Q: A lone loop arginine sits among aspartates, histidines and aromatic rings at this site on inorganic pyrophosphatase from Ruminococcus. What makes a 70-residue minibinder suit such a surface?

The target is: MTVRVTVDRPIGHIHHGHAYKVNYGYVQGVIGGDGHEQDAYILDSSIDFPVDSYVGEVIAVAVRDDDVENKWIVSNEKWTADEIYDKIGFIEKYFKTQIYLIENYPAHLL

The starting binder is: GELERHMAELNRYPKPSKEAIMRILRGLERQAAGSAELSRIVRELIAAGRRDEYKVDDIKLAIKQLEAQQ

Predicted complex (target, then binder):
């Protein structure tokens, strides 16, 4: 599934005491579990700089055990679940997060 | 605990009222009193809440950061 992510927390931007290590934002036209637009992390090994938007595929879902909303992982590359967690753990370490690659995630839950 | 109840309240409703948000943030301010960094973060969230510019996910992150210190 191909989506456009609008970045509102770019790489290096400090937010709540954290410098974002990846570009982060929301998917236009998709409503997440909390009623706001669907949040997404951008993982791309060629992008270590801030961008305003990104077009890629949903490759995984980060599921927090005590939260009604999931986070999408959007990329044009293949990443393992462990590699994904290494990139997003700077935030996700505060939650009990499991990473599900899209091939292992029920399509009807997207 | 109180932080767990705040988290549950934020997850119960699709869009909590401003009154509920500000009540939660004032509770977090009390819990953050022992940390200059977390106090600053919560005060910034309070200011954003007064401007109707808050994001629920940011409040959830602040709750988790407070839990990590306890």
């Amino acid at each position: 599934m191909t989506v456009r992510v609008t970045v509102d927390r770019p790489i290096g931007h400090i937010h709540h005491g954290h410098a974002y290590k990846v570009n982060y934002g929301y998917v236009q036209g998709v409503i997440g579990g909390d009623g706001h637009e669907q949040d997404a992390y951008i993982l791309d090994s060629s992008i270590d700089f801030p961008v305003d938007s990104y077009v890629g595929e949903v490759i995984a879902v980060a599921v927090r055990d005590d939260d009604v909303e999931n986070k999408w992982i959007v990329s044009n590359e293949k990443w393992t679940a462990d590699e994904i967690y290494d990139k997003i753990g700077f935030i996700e370490k505060y939650f009990k997060t499991q990473i599900y690659l899209i091939e292992n995630y029920p399509a009807h839950l997207l | 605990g109180e932080l767990e109840r705040h988290m549950a309240e934020l997850n119960r409703y699709p869009k909590p009222s401003k009154e509920a948000i500000m009540r939660i943030l004032r509770g977090l301010e009390r819990q953050a009193a022992g940390s200059a960094e977390l106090s600053r973060i919560v005060r910034e969230l309070i200011a954003a809440g007064r401007r109707d510019e808050y994001k629920v996910d940011d409040i959830k992150l602040a709750i988790k950061q407070l839990e990590a210190q306890q």

A: We can compare each step with the working design, the best one so far. All structures and binding effects here are computed predictions rather than laboratory measurements.

Q: What happens with M7Y+N11Q in helix 1?

A: The pair is expected to enhance affinity and becomes the working design. Met7 only grazes the target's Asp66, Asp67 and Phe95, whereas Tyr7 rests against them and hydrogen-bonds to Asp67. Gln11 keeps Asn11's hydrogen bonds to the target backbone at Asp66 and Val68, and also touches Asp67. Either swap could be responsible.

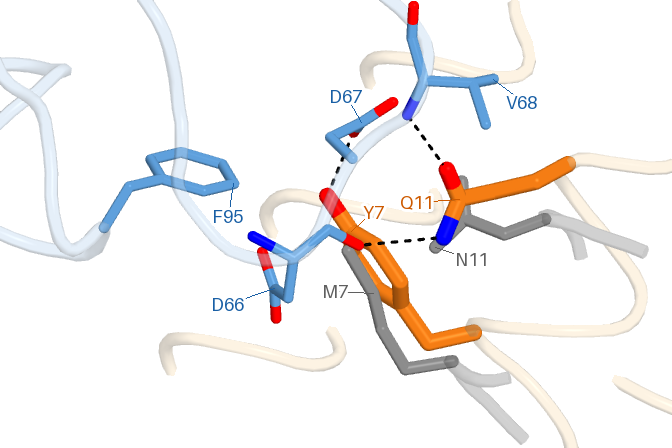
M7Y+N11Q is shown with old side chains gray, new ones orange, and target Asp66, Asp67, Val68 and Phe95 blue. The close-ups each come from a single predicted structure, whose polar contacts are dashed; the description keeps to bonds found in a majority of the models.

Q: What about Q11K+D58L, in helices 1 and 4?

A: It scores below the working design. Lys11 loses the hydrogen bond to target Val68. Leu58 touches target Arg9 and His16 but cannot reproduce Asp58's salt bridge to Arg9 or hydrogen bond to His15. New contacts elsewhere apparently fail to compensate.

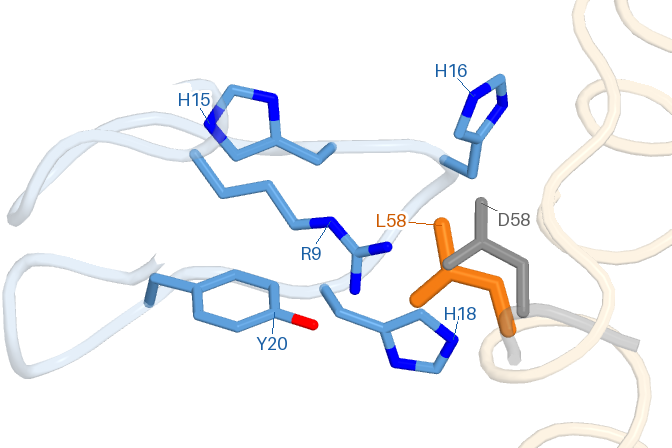
D58L is shown with target Arg9, His15, His16 and His18.

Q: And Q11E+K60E+Q65M, in the same helices?

A: This is expected to reduce affinity sharply. Glu11 and Glu60 both put negative charge beside target Asp67, and Lys60's salt bridges to target Asp67 and Glu69 vanish. Repulsion is a likely cause. Met65 lies against target His18 and Tyr94, with its own effect unknown.

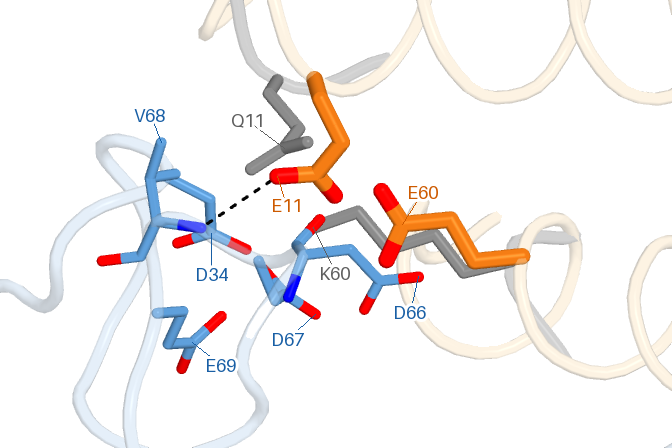
Q11E+K60E appears beside target Asp66, Asp67, Val68 and Glu69.

Q: How does E37Y+L61Y+A62G fare, across helices 3 and 4?

A: It scores below the working design. Tyr37 hydrogen-bonds to the backbone of target His16, which Gly62 just brushes. Leu61 sits against target Tyr94 and Phe95, while the larger Tyr61 trades Phe95 for His15, His16 and Ile91. That shift may hurt, or glycine may loosen the helix.

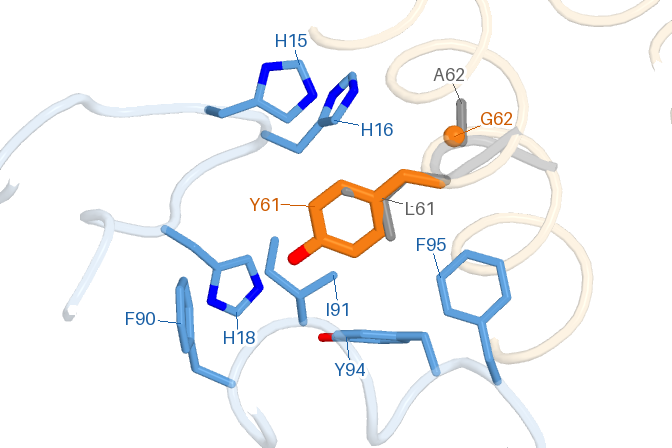
L61Y+A62G is drawn with target His15, His16, Ile91, Tyr94 and Phe95.

Q: What does K64Y do in helix 4?

A: It is expected to reduce affinity greatly. Lys64 lies along target Tyr94 and Phe95 and forms a salt bridge with Asp66. Tyrosine lacks that charge, a plausible cost, but the variant cannot be placed reliably, so its contacts are unknown.

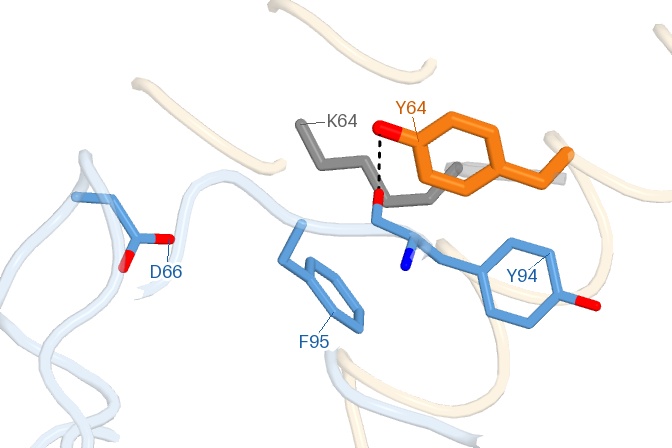
K64Y is shown with target Asp66, Tyr94 and Phe95.

Q: What about K15Y+K60R+L61V, in a loop and helix 4?

A: The variant scores far below the working design and has no dependable bound arrangement. Beforehand, Lys15 touches target His36, Lys60 pairs with target Asp67 and Glu69, and Leu61 meets the aromatic rings. No single swap can be blamed.

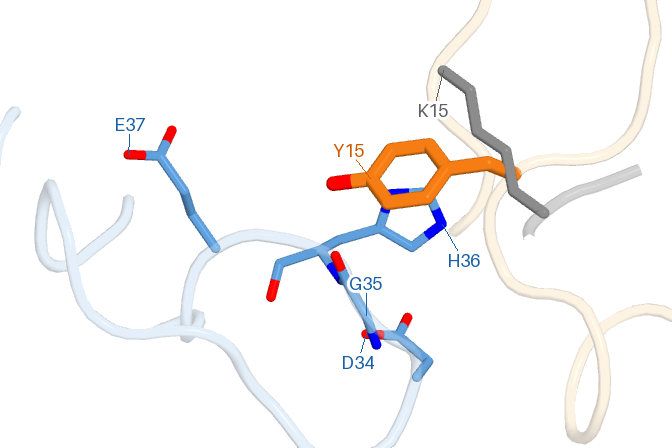
K15Y is overlaid on the earlier design's pose, near target Asp34 and His36.

Q: And K15A+L61K?

A: It too scores far below, with its placement uncertain. Alanine removes most of the side chain that touches target His36, and Lys61 puts a charge where leucine meets target Tyr94 and Phe95. Burying that charge could be costly, though this step does not isolate it.

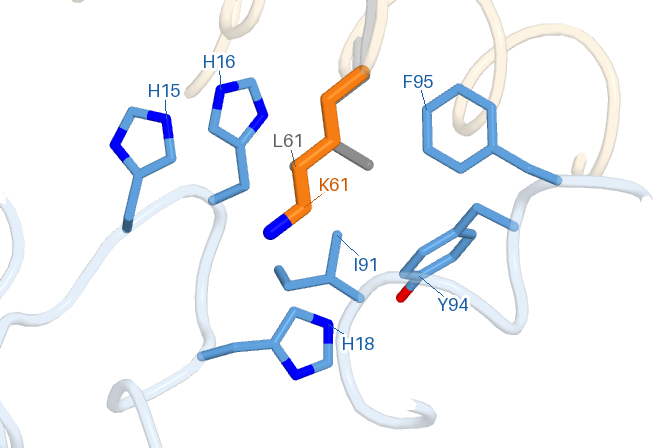
L61K is laid onto the earlier design's pose, beside target Ile91, Tyr94 and Phe95.

Q: What follows from K55E, in the loop before helix 4?

A: This swap is expected to enhance affinity and is carried forward. Lys55 pairs with target Asp8 but sits near the positive Arg9. Glu55 reverses this, bridging to Arg9 while lying near the negative Asp8, which suggests Arg9 is the more valuable partner. The binder also gains contacts elsewhere, including a hydrogen bond from Glu44 to target His16.

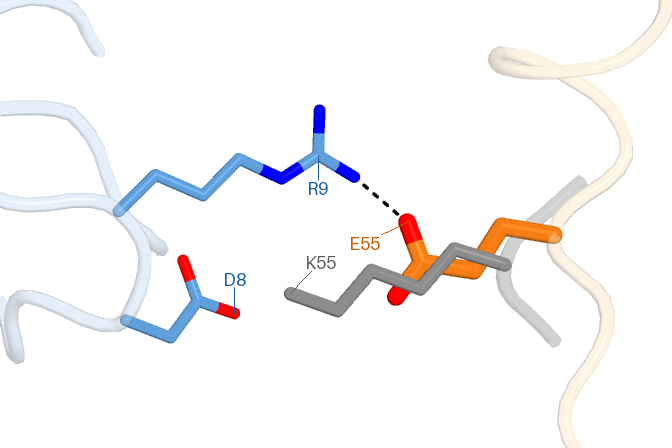
K55E appears with target Asp8 and Arg9.

Q: What about D58K in helix 4?

A: It scores far below the working design. No trustworthy complex emerges, but the swap replaces an acidic partner of target Arg9 and His15 with a positive charge that probably repels the arginine.

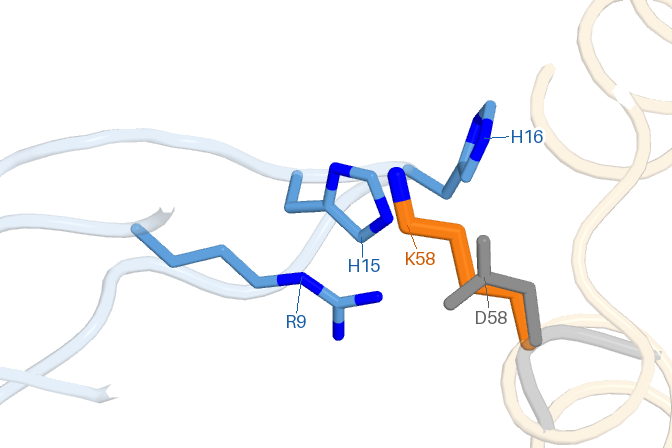
D58K is overlaid on the earlier design's pose, with target Arg9, His15 and His16.

Q: How does A48W+D57Q+Q65M do, in helices 3 and 4?

A: It scores above the working design and replaces it. Ala48 makes no lasting contact, whereas Trp48 reaches target His15 and His16. Asp57 bridges to target Arg64 and Lys71 but lies near the acidic Asp39, Asp67 and Glu69. Neutral Gln57 instead touches target Arg9 and hydrogen-bonds to Tyr24. Met65 stays against target His18 and Tyr94, giving up a hydrogen bond to His18. Added packing and reduced repulsion may both help, but the credit cannot be divided.

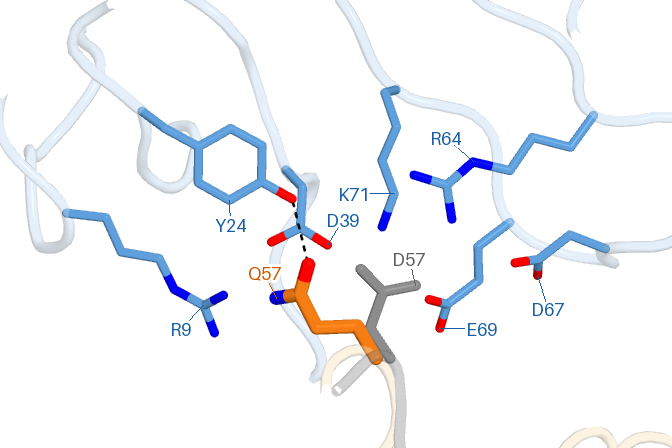
D57Q is shown with target Arg9, Tyr24, Asp39, Arg64, Asp67, Glu69 and Lys71.

Q: What does L61V do by itself?

A: It is expected to reduce affinity markedly. Leu61 touches target His18, Tyr94 and Phe95, and the shorter valine misses Tyr94. The binder's Gln57 also leaves target Tyr24 for Arg64 and Lys71. Leucine's reach and shape seem to matter beyond being nonpolar.

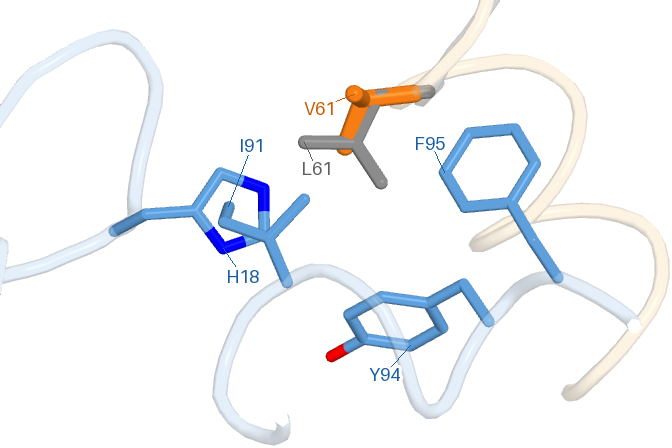
L61V is drawn with target His18, Ile91, Tyr94 and Phe95.

Q: And E44D+E55M+K64S, spanning helix 3 to helix 4?

A: This scores far below the working design. Asp44 keeps the hydrogen bond to target His16 but loses the packing. Met55 gives up the salt bridge to target Arg9, and Ser64 the one to target Asp66, despite still touching Tyr94 and Phe95. The lost charge pairs probably contribute.

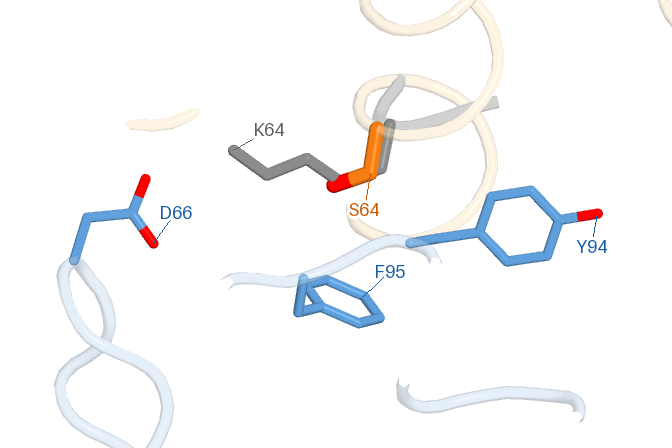
K64S appears beside target Asp66, Tyr94 and Phe95.

Q: What about Y7T+I41L+D58A, in helices 1, 3 and 4?

A: The combination is expected to reduce affinity greatly, and its binding geometry is unresolved. It removes the ring that meets target Phe95 and the acid that pairs with target Arg9, while reshaping the side chain against target His16 and Gly17. Any of these could matter.

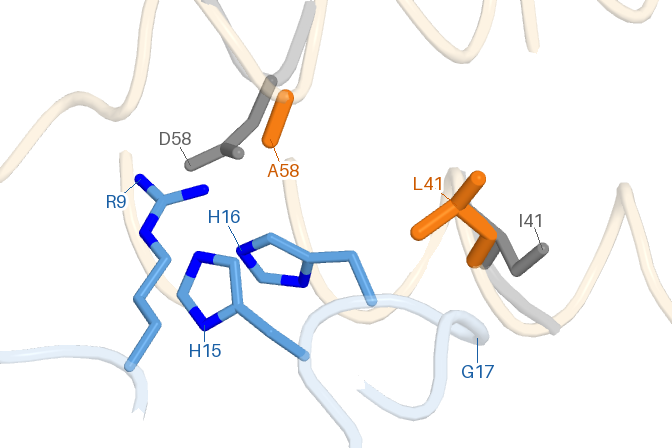
I41L+D58A is laid onto the earlier design's pose, with target Arg9, His15, His16 and Gly17.

Q: How does Y7N+D58S compare?

A: It scores far below the working design. Asn7 holds none of tyrosine's contacts. Ser58 loses target Arg9 and His15, making a backbone hydrogen bond with His18 instead. The binder's Gln11 also releases target Val68, suggesting a wider shift of the interface.

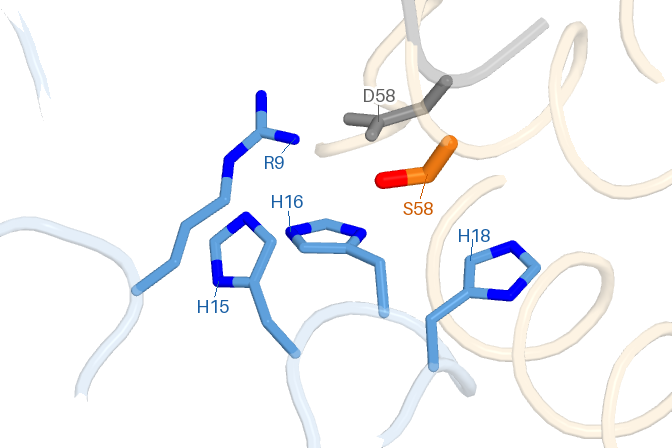
D58S is shown with target Arg9, His15, His16 and His18.

Q: And Y13I+D58E+K60Y, in a loop and helix 4?

A: These swaps are expected to reduce affinity sharply, and no reliable arrangement shows the new contacts. Tyr13 only skims target Asp34 to begin with. Glu58 keeps the charge but lengthens the side chain, and Tyr60 cannot form Lys60's salt bridge to target Asp67. Either might disturb the fit.

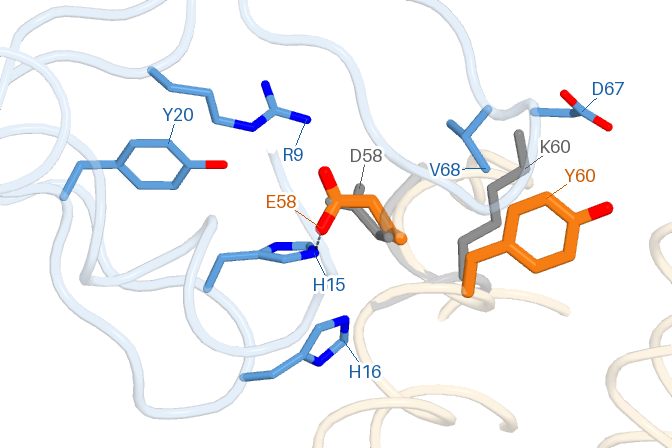
D58E+K60Y appears with target Arg9, His15, His16 and Asp67.

Q: What does the loop swap E55D do?

A: It scores below the working design. Asp55 still bridges to target Arg9 and no longer sits close to target Asp8, so the contacts do not explain the result.

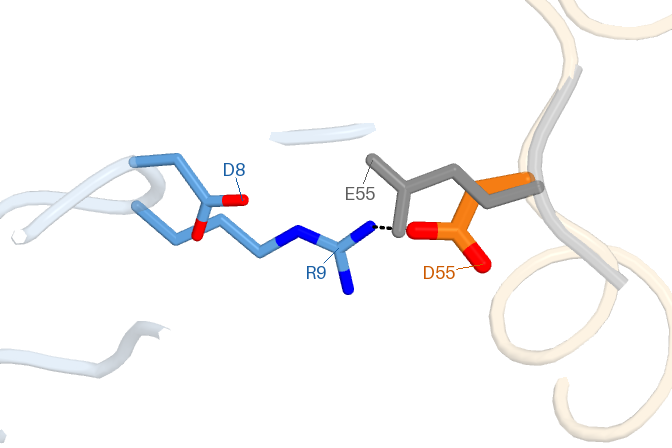
E55D is drawn beside target Asp8 and Arg9.

Q: What about E44T in helix 3?

A: It is expected to reduce affinity. Glu44 rests against target His16 and hydrogen-bonds to it, while Thr44 makes no lasting contact, perhaps because it is too short. The binder's Ile41 also loses touch with target Gly17.

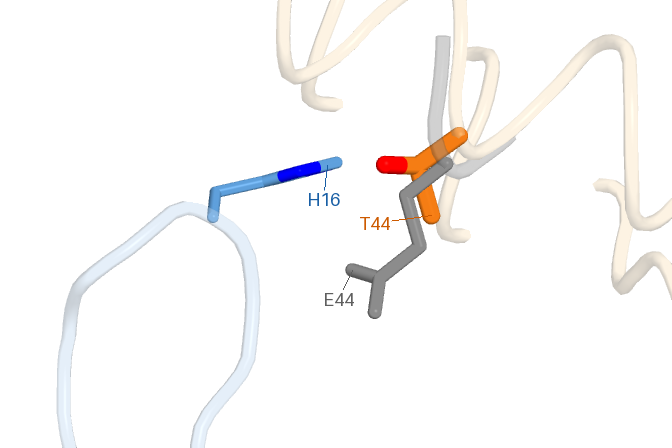
E44T is shown with target His16.

Q: And D58H?

A: The variant scores far below the working design and cannot be positioned with confidence. Histidine is bulkier than aspartate and usually neutral, so it presumably cannot preserve the links to target Arg9 and His15.

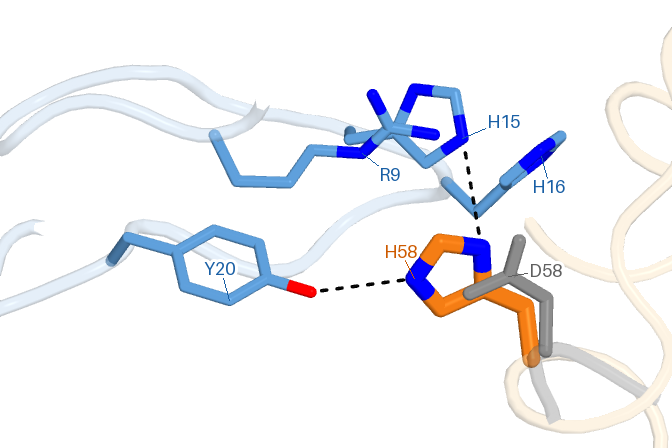
D58H is overlaid on the earlier design's pose, near target Arg9, His15 and His16.

Q: Which design comes out best overall?

A: The one carrying M7Y+N11Q+A48W+K55E+D57Q+Q65M. It scores far above the start, and its interface is predicted with confidence.

Its sequence is: GELERHYAELQRYPKPSKEAIMRILRGLERQAAGSAELSRIVRELIAWGRRDEYEVQDIKLAIKMLEAQQ

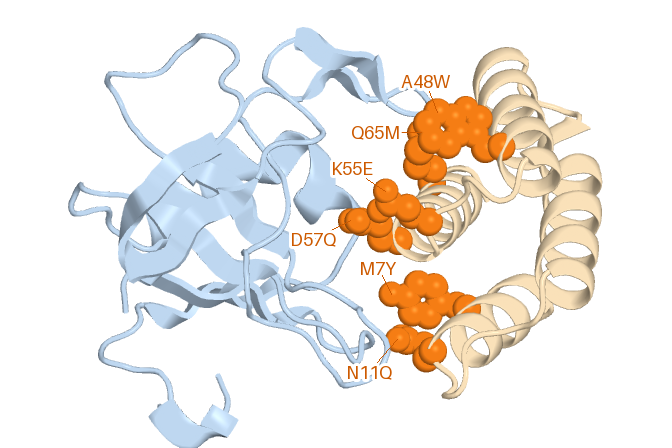
The whole final complex has the target pale blue, the binder pale orange, and side chains that differ from the start as orange spheres.

Q: What does this target want from a binder?

A: The predictions favor an interface built around the binder's helix 4. Asp58 supplies a short acid for target Arg9 and His15, Leu61 fits among target His18, Tyr94 and Phe95, and Lys64 combines contact with aromatic rings and a charge for target Asp66. Single swaps support all three, as well as Glu55 facing target Arg9 and Glu44 reaching target His16.

With evidence only from combined swaps, they also favor the binder's aromatic Tyr7, hydrogen-bonding Gln11 and positive Lys60 around target Asp67. The same holds for bulky Trp48 against the target's histidines, neutral Gln57 by target Tyr24, and nonpolar Met65 by target Tyr94.

They argue against placing acids beside target Asp67, positive charge beside target Arg9, shortening the binder's Glu44, Glu55 or Leu61, or removing its Lys64 charge. Every variant that replaces the binder's Asp58 scores below its working design.